Client: The target is a carbohydrate-binding module family 52 protein from Pleosporales: MKLLAILSALPFLAAAEDLVWCGNARYYPSKYTCFDGFLCPKTNGEVYLKCGTACYSTRTYYCDSNQQLQIYKPGPEPILYCGGQPYYPSKYACYDTNFLCPILNGSPTLRCDKACYNPNEYSCVNGKLSKPT

The starting minibinder is: MLTLKEKFKKLEKLEKEKVDYNSPEFNLSMAEKREEKLEKRIIELMKLIGAAHDEGDEELTEKLIELQQKYMKKHLEVEFAMYKLQEEEEKKQ

Predicted starting complex, target first:
Amino acid sequence: MKLLAILSALPFLAAAEDLVWCGNARYYPSKYTCFDGFLCPKTNGEVYLKCGTACYSTRTYYCDSNQQLQIYKPGPEPILYCGGQPYYPSKYACYDTNFLCPILNGSPTLRCDKACYNPNEYSCVNGKLSKPT
Amino acid sequence: MLTLKEKFKKLEKLEKEKVDYNSPEFNLSMAEKREEKLEKRIIELMKLIGAAHDEGDEELTEKLIELQQKYMKKHLEVEFAMYKLQEEEEKKQ
């Protein structure tokens, strides 16, 4: 009877998110984003991107073509290139050297296979969109 | 009220519109309005891609992804046009 009540409560425990591999580590997709074996956090609704060996906020920095973090300087922002496509780093982020996704209201959108998606609405797991729990 | 396929068809038709950024009549206000419009369509397409995927409609999902890429290309073009027009306005100061 108490054991059956515990089993009936399993839907509350099943709210636990599944762990996913990122390189040699496992992570919760609601808490981190995986960039080719490298984890960057999602904190307080902000999604951090990878630049070289660092995680950064697109509200403060941009990642240049040499994977170096840059602070915006007074005056016009630079034009960067993503697979030959020019872009402004305040408006787009470049993934995998050749794939652009827009930065919307200061928040980056992320790549999942061939799509750009909102990381506050979906996660990307093994190249497929996944609804967060 | 519209289905996912109907929303796709509307956005696909609107994607074919053309704007001459080199026209003397094209100005910064027009560029800003077009940029905002394209951005809203890109955001809508992100939602439609998710919905089509959730329904298991892989063919529509792929078509929506392709359409999003076309809209992003146009969005990038108008952003560069806006930059040039903003620079010209600053020189008049």

Consultant: All structures and effects on binding here are computed, judged from predicted interfaces rather than measured.

Client: What does G50→W + D54→F + L76→S + F80→I do to the binder?

Consultant: It brings a large predicted loss. Originally, G50 and D54 hydrogen-bond to the target's Y122, while L76 and F80 lie against its Y87 region. The variant has no reliable placement, so no single change can be blamed.

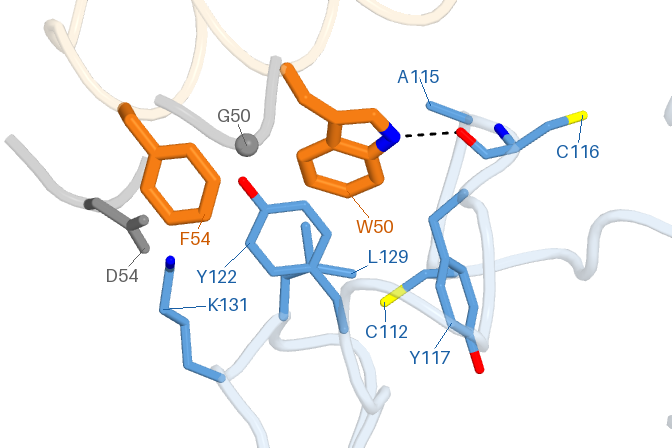
G50→W + D54→F near the target's Y122, L129 and K131, with old side chains gray, new ones orange and target residues blue. The close-ups each come from a single predicted structure, whose polar contacts are dashed; some don't hold up in repeat predictions, and the text doesn't count them.

Client: And E39→G + D54→S + Q68→Y + Y83→F?

Consultant: Predicted binding is far weaker, again without a dependable pose. The original residues touch the target's L104, Y122, C116 and Y88, respectively. Shortening D54 plausibly also forfeits its salt bridge to the target's K131.

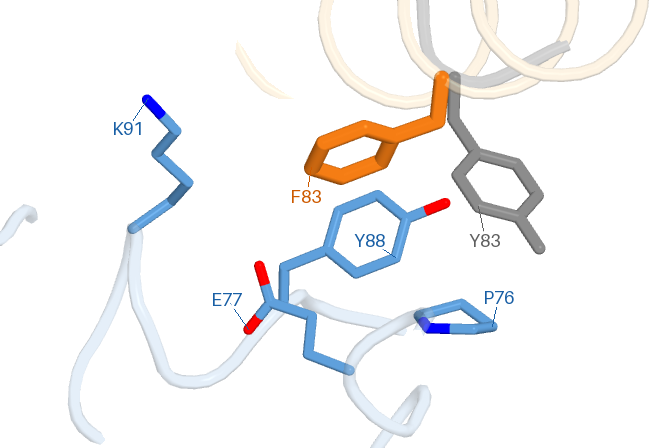
Y83→F, overlaid on the earlier pose, near the target's E77, Y88 and K91.

Client: What about M46→F + G50→A?

Consultant: The pair is predicted to be severely damaging. Flexible M46 nestles among the target's P102, L104, T109, C116 and Y117, and G50 sits close to its Y122. Added bulk may not fit, though the variant's placement is too uncertain to tell.

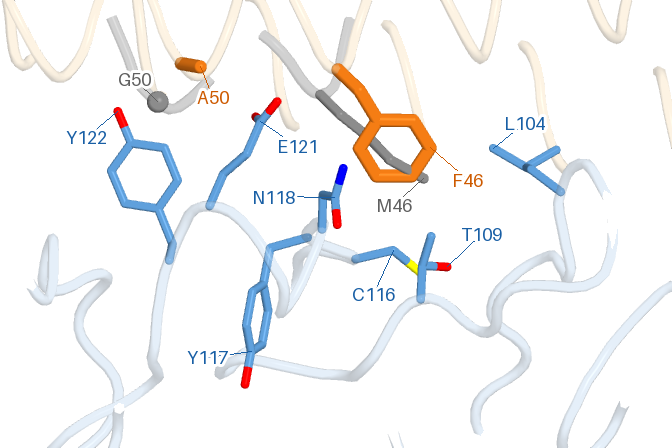
M46→F + G50→A near the target's L104, Y117 and Y122.

Client: How does E39→Y + L76→Y + E79→D + F80→Q fare?

Consultant: It is predicted to diminish binding sharply, and no trustworthy pose emerges. L76 and F80 form a hydrophobic patch against the target's Y87 and its neighbours, which a larger residue and a polar one might disrupt.

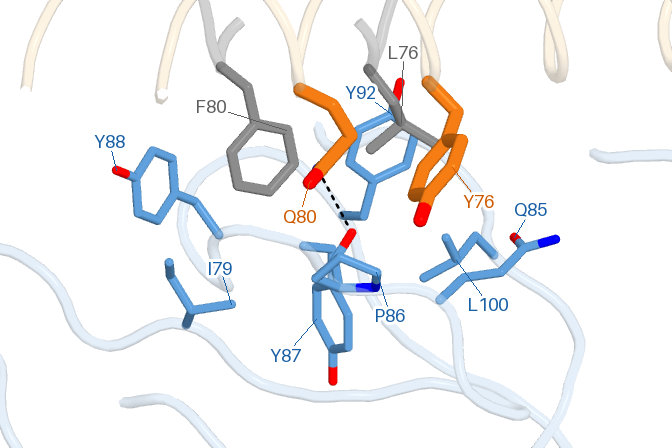
L76→Y + F80→Q near the target's Y87, Y88 and Y92.

Client: And D54→E alone?

Consultant: It is predicted to be harmless, with no clear gain. The longer acid keeps the hydrogen bond to the target's Y122 and the salt bridge to K131. The starting design remains the template, the base for further changes.

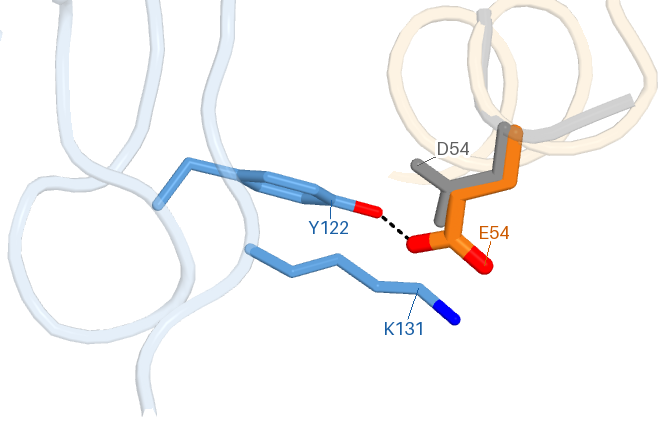
D54→E beside the target's Y122 and K131.

Client: What happens with I43→A?

Consultant: Predicted binding is stronger, and this becomes the template. I43 rests against the target's L104, which alanine hardly reaches. Binder residues E35 and K47 gain salt bridges to the target's K91 and E121, and M72 gains a backbone hydrogen bond to its Y92. The smaller side chain may let the helices settle differently, although the binder's M46 loses the target's L104 and D54 loses K131.

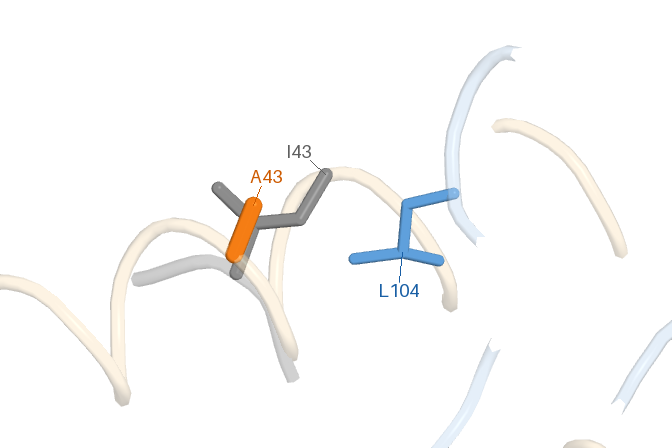
I43→A beside the target's L104.

Client: What about F80→W?

Consultant: The predicted loss is large. F80 fits against the target's I79, P86, Y87 and Y88. With tryptophan there is no credible pose, suggesting that the larger ring does not fit.

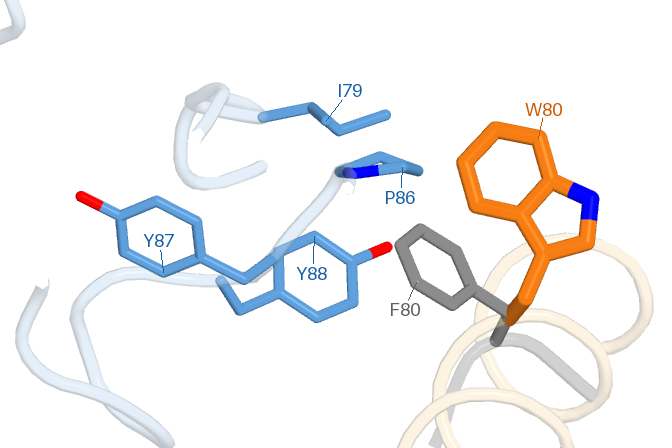
F80→W near the target's I79, P86, Y87 and Y88.

Client: And D54→E + E79→N?

Consultant: Together they are predicted to boost binding, and both join the template. E54 keeps the target's Y122 and restores the salt bridge to K131, while N79 touches the target's K91 as E79 did. The longer reach may help, but D54→E alone was neutral on the earlier template, so neither change earns sole credit.

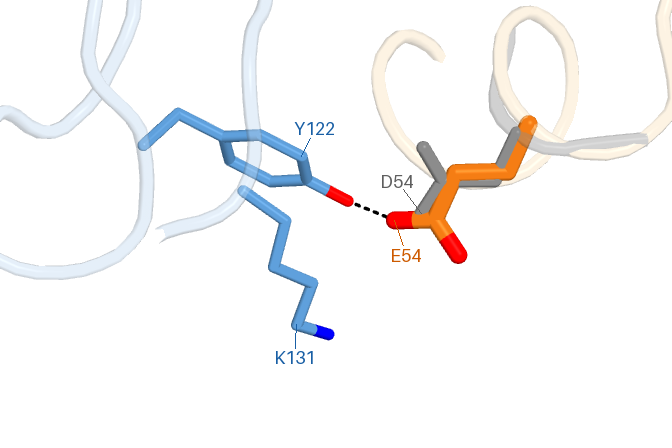
D54→E beside the target's Y122 and K131.

Client: How about E6→Q + H53→Y + Q68→E + Y83→K?

Consultant: This set is predicted to be advantageous and is carried forward whole. Y53 gives up histidine's hydrogen bond to the target's L129 backbone but lies along both K128 and L129. E68 keeps the hydrogen bond to the target's C116 backbone and fits more snugly there. K83 trades hydrogen bonds to the target's E77 and S90 for a salt bridge with E77, still touching Y88. Position 6 makes no lasting contact, and E54 loses its salt bridge. Better packing and the new charge pairing could both contribute.

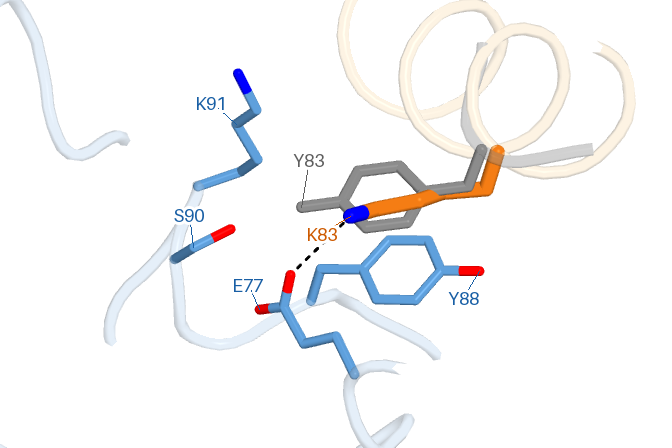
Y83→K near the target's E77, Y88, S90 and K91.

Client: What does E35→D + F80→I do?

Consultant: It is predicted to be tolerated, leaving binding about level and the template unchanged. D35 keeps the salt bridge to the target's K91, but I80 only grazes its P86 and Y88. Added salt bridges from the binder's E39 and E54 to the target's K91 and K131 may compensate.

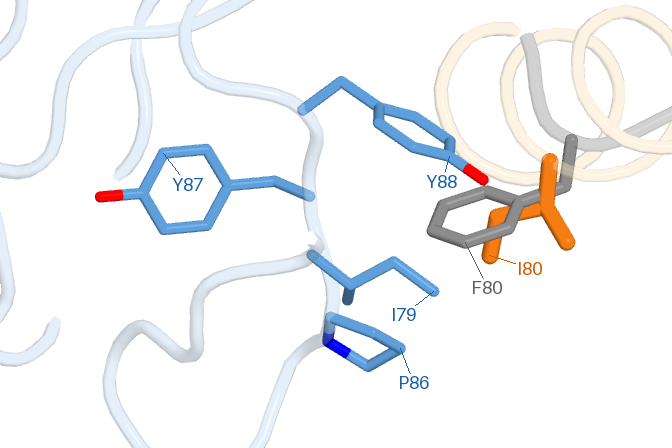
F80→I near the target's I79, P86, Y87 and Y88.

Client: And F80→Q by itself?

Consultant: That is predicted to be harmful. Glutamine merely brushes the target's Q85, P86 and Y88, losing the ring's close fit. Since isoleucine was accommodated in the previous variant, hydrophobic character may matter more than aromaticity.

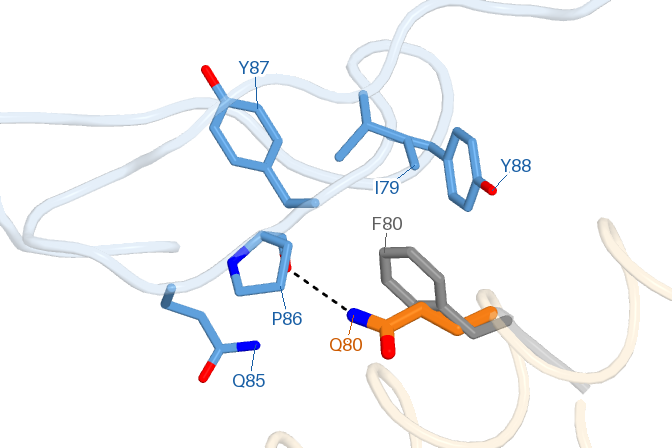
F80→Q near the target's Q85, P86 and Y88.

Client: What about E35→R + Y53→K + I65→L + F80→Y?

Consultant: Predicted binding is much weaker, with no convincing placement. Arginine could repel the target's K91, which E35 pairs with, and lysine could repel its K128, which Y53 touches. Reshaping I65, beside the target's K114 and A115, or adding a hydroxyl to F80 might also cost something.

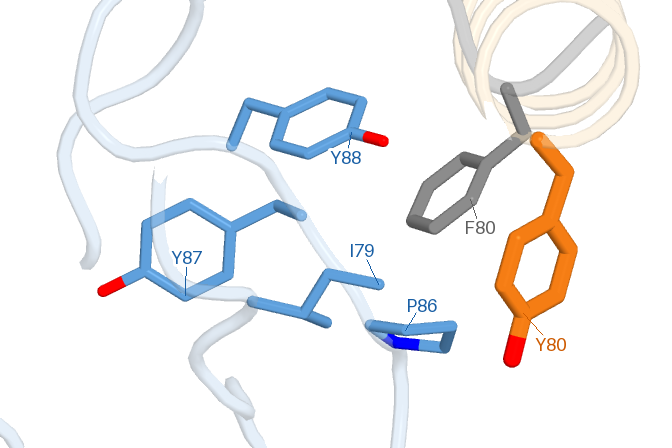
F80→Y near the target's I79, P86, Y87 and Y88.

Client: And K47→S + N79→E + F80→N + K83→R?

Consultant: A large predicted loss results. S47 and R83 lack the lysines' salt bridges to the target's E121 and E77, and N80 makes no lasting contact, while E79 still touches the target's K91. Salt bridges gained by the binder's E39 and E54 apparently cannot cover these losses.

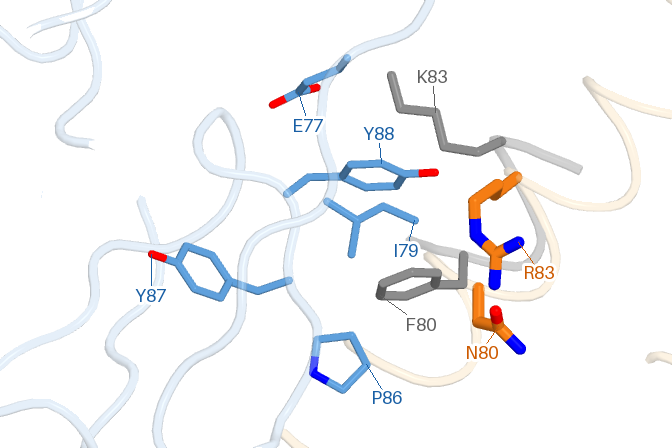
K83→R + F80→N near the target's E77, I79 and Y88.

Client: How does E35→K + Y53→S + L76→M + F80→M fare?

Consultant: It is predicted to be highly damaging. K35 loses the salt bridge to the target's K91, and S53 scarcely reaches its L129. The methionines keep some packing, but M76 loses the target's Y87 and L100, and M80 its I79 and Y87. The interface seems to loosen in several places.

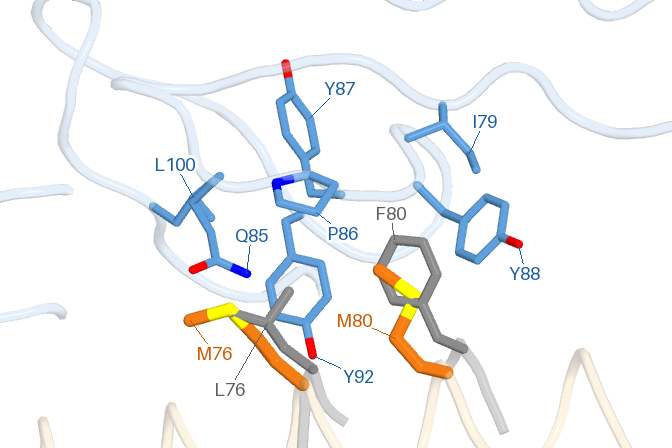
L76→M + F80→M near the target's I79, Y87, Y92 and L100.

Client: What about E39→H?

Consultant: It is predicted to diminish binding. Histidine keeps glutamate's contact with the target's L104 and adds a hydrogen bond to N105, while the binder's E54 regains its salt bridge. These contacts don't explain the loss.

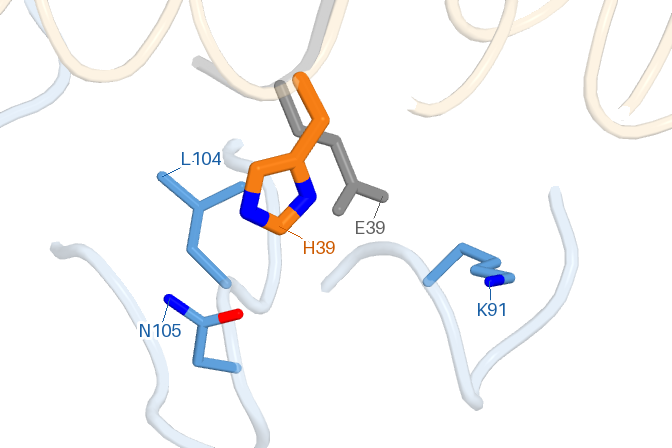
E39→H near the target's K91, L104 and N105.

Client: And E17→I + K47→R + E68→K + Q69→S?

Consultant: Predicted binding is weaker. R47 loses the salt bridge to the target's E121, and K68 and S69 lose hydrogen bonds to the backbone of its C116 and K114. The binder's M46 also sheds packing, while position 17 makes no steady contact. Lysine cannot accept a hydrogen bond as glutamate can, which may contribute.

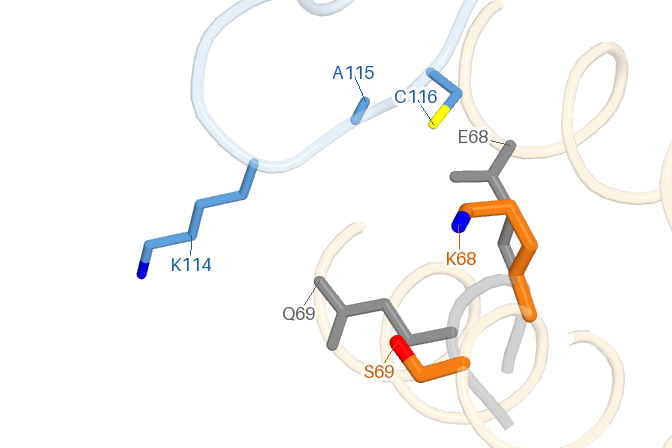
E68→K + Q69→S near the target's K114, A115 and C116.

Client: What does V19→I + E36→A + E39→D + E68→K do?

Consultant: It gives a predicted loss. Positions 19 and 36 have no stable target contact, and D39 still touches the target's L104. K68 again lacks the hydrogen bond to the target's C116, and the binder's M46 and I65 lose packing. That makes E68→K a suspect, though it is never tried alone.

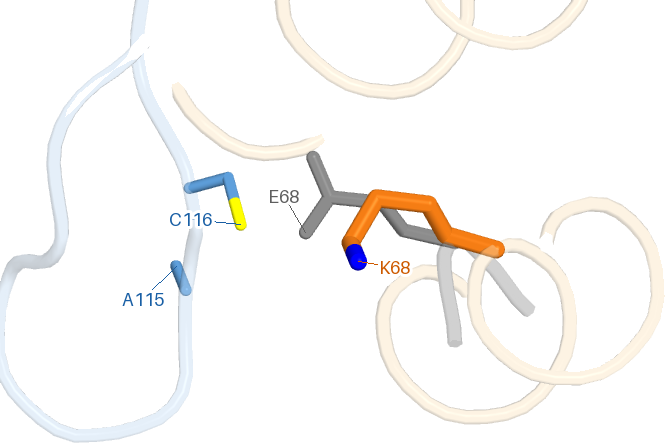
E68→K beside the target's A115 and C116.

Client: Which design comes out best?

Consultant: The one carrying E6→Q + I43→A + H53→Y + D54→E + Q68→E + E79→N + Y83→K. Its interface is confidently modelled, and its predicted binding is far stronger than the starting design's: MLTLKQKFKKLEKLEKEKVDYNSPEFNLSMAEKREEKLEKRIAELMKLIGAAYEEGDEELTEKLIELEQKYMKKHLEVNFAMKKLQEEEEKKQ

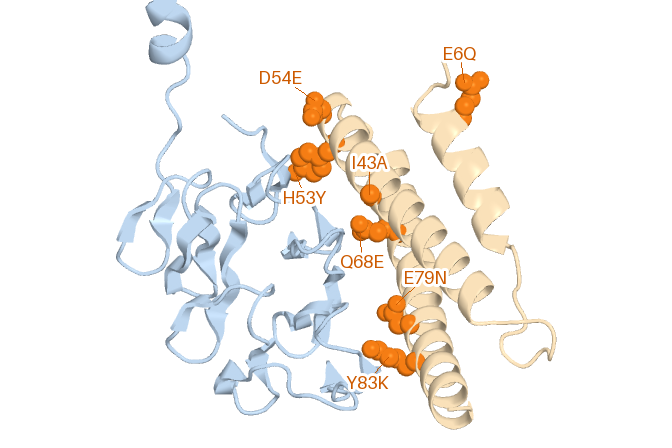
The final complex, target pale blue and binder pale orange, with side chains that differ from the start as orange spheres.

Client: So what does this target want from a binder?

Consultant: The predictions favor hydrophobic side chains of the right size on the binder's second and third helices. M46 and M72 cover the target's P102 and C116, while L76 and F80 cover its Y87 region. Small residues suit positions 43 and 50, and the best design lays Y53 along the target's K128 and L129.

Around that core, they favor an acid at binder position 35 for the target's K91, and lysines at 47 and 83 for its E121 and E77. Hydrogen bonds run from an acid at 54 to the target's Y122, from H75 to its Y92, and from E68 and Q69 to its backbone. Much of this rests on contacts and combined changes.

The clearest things to avoid are tryptophan or glutamine at 80 and histidine at 39, each predicted to be harmful alone. Positive charges at 35 or 68, and extra bulk at 46 and 50, also look unfavorable, though they appear only in combination.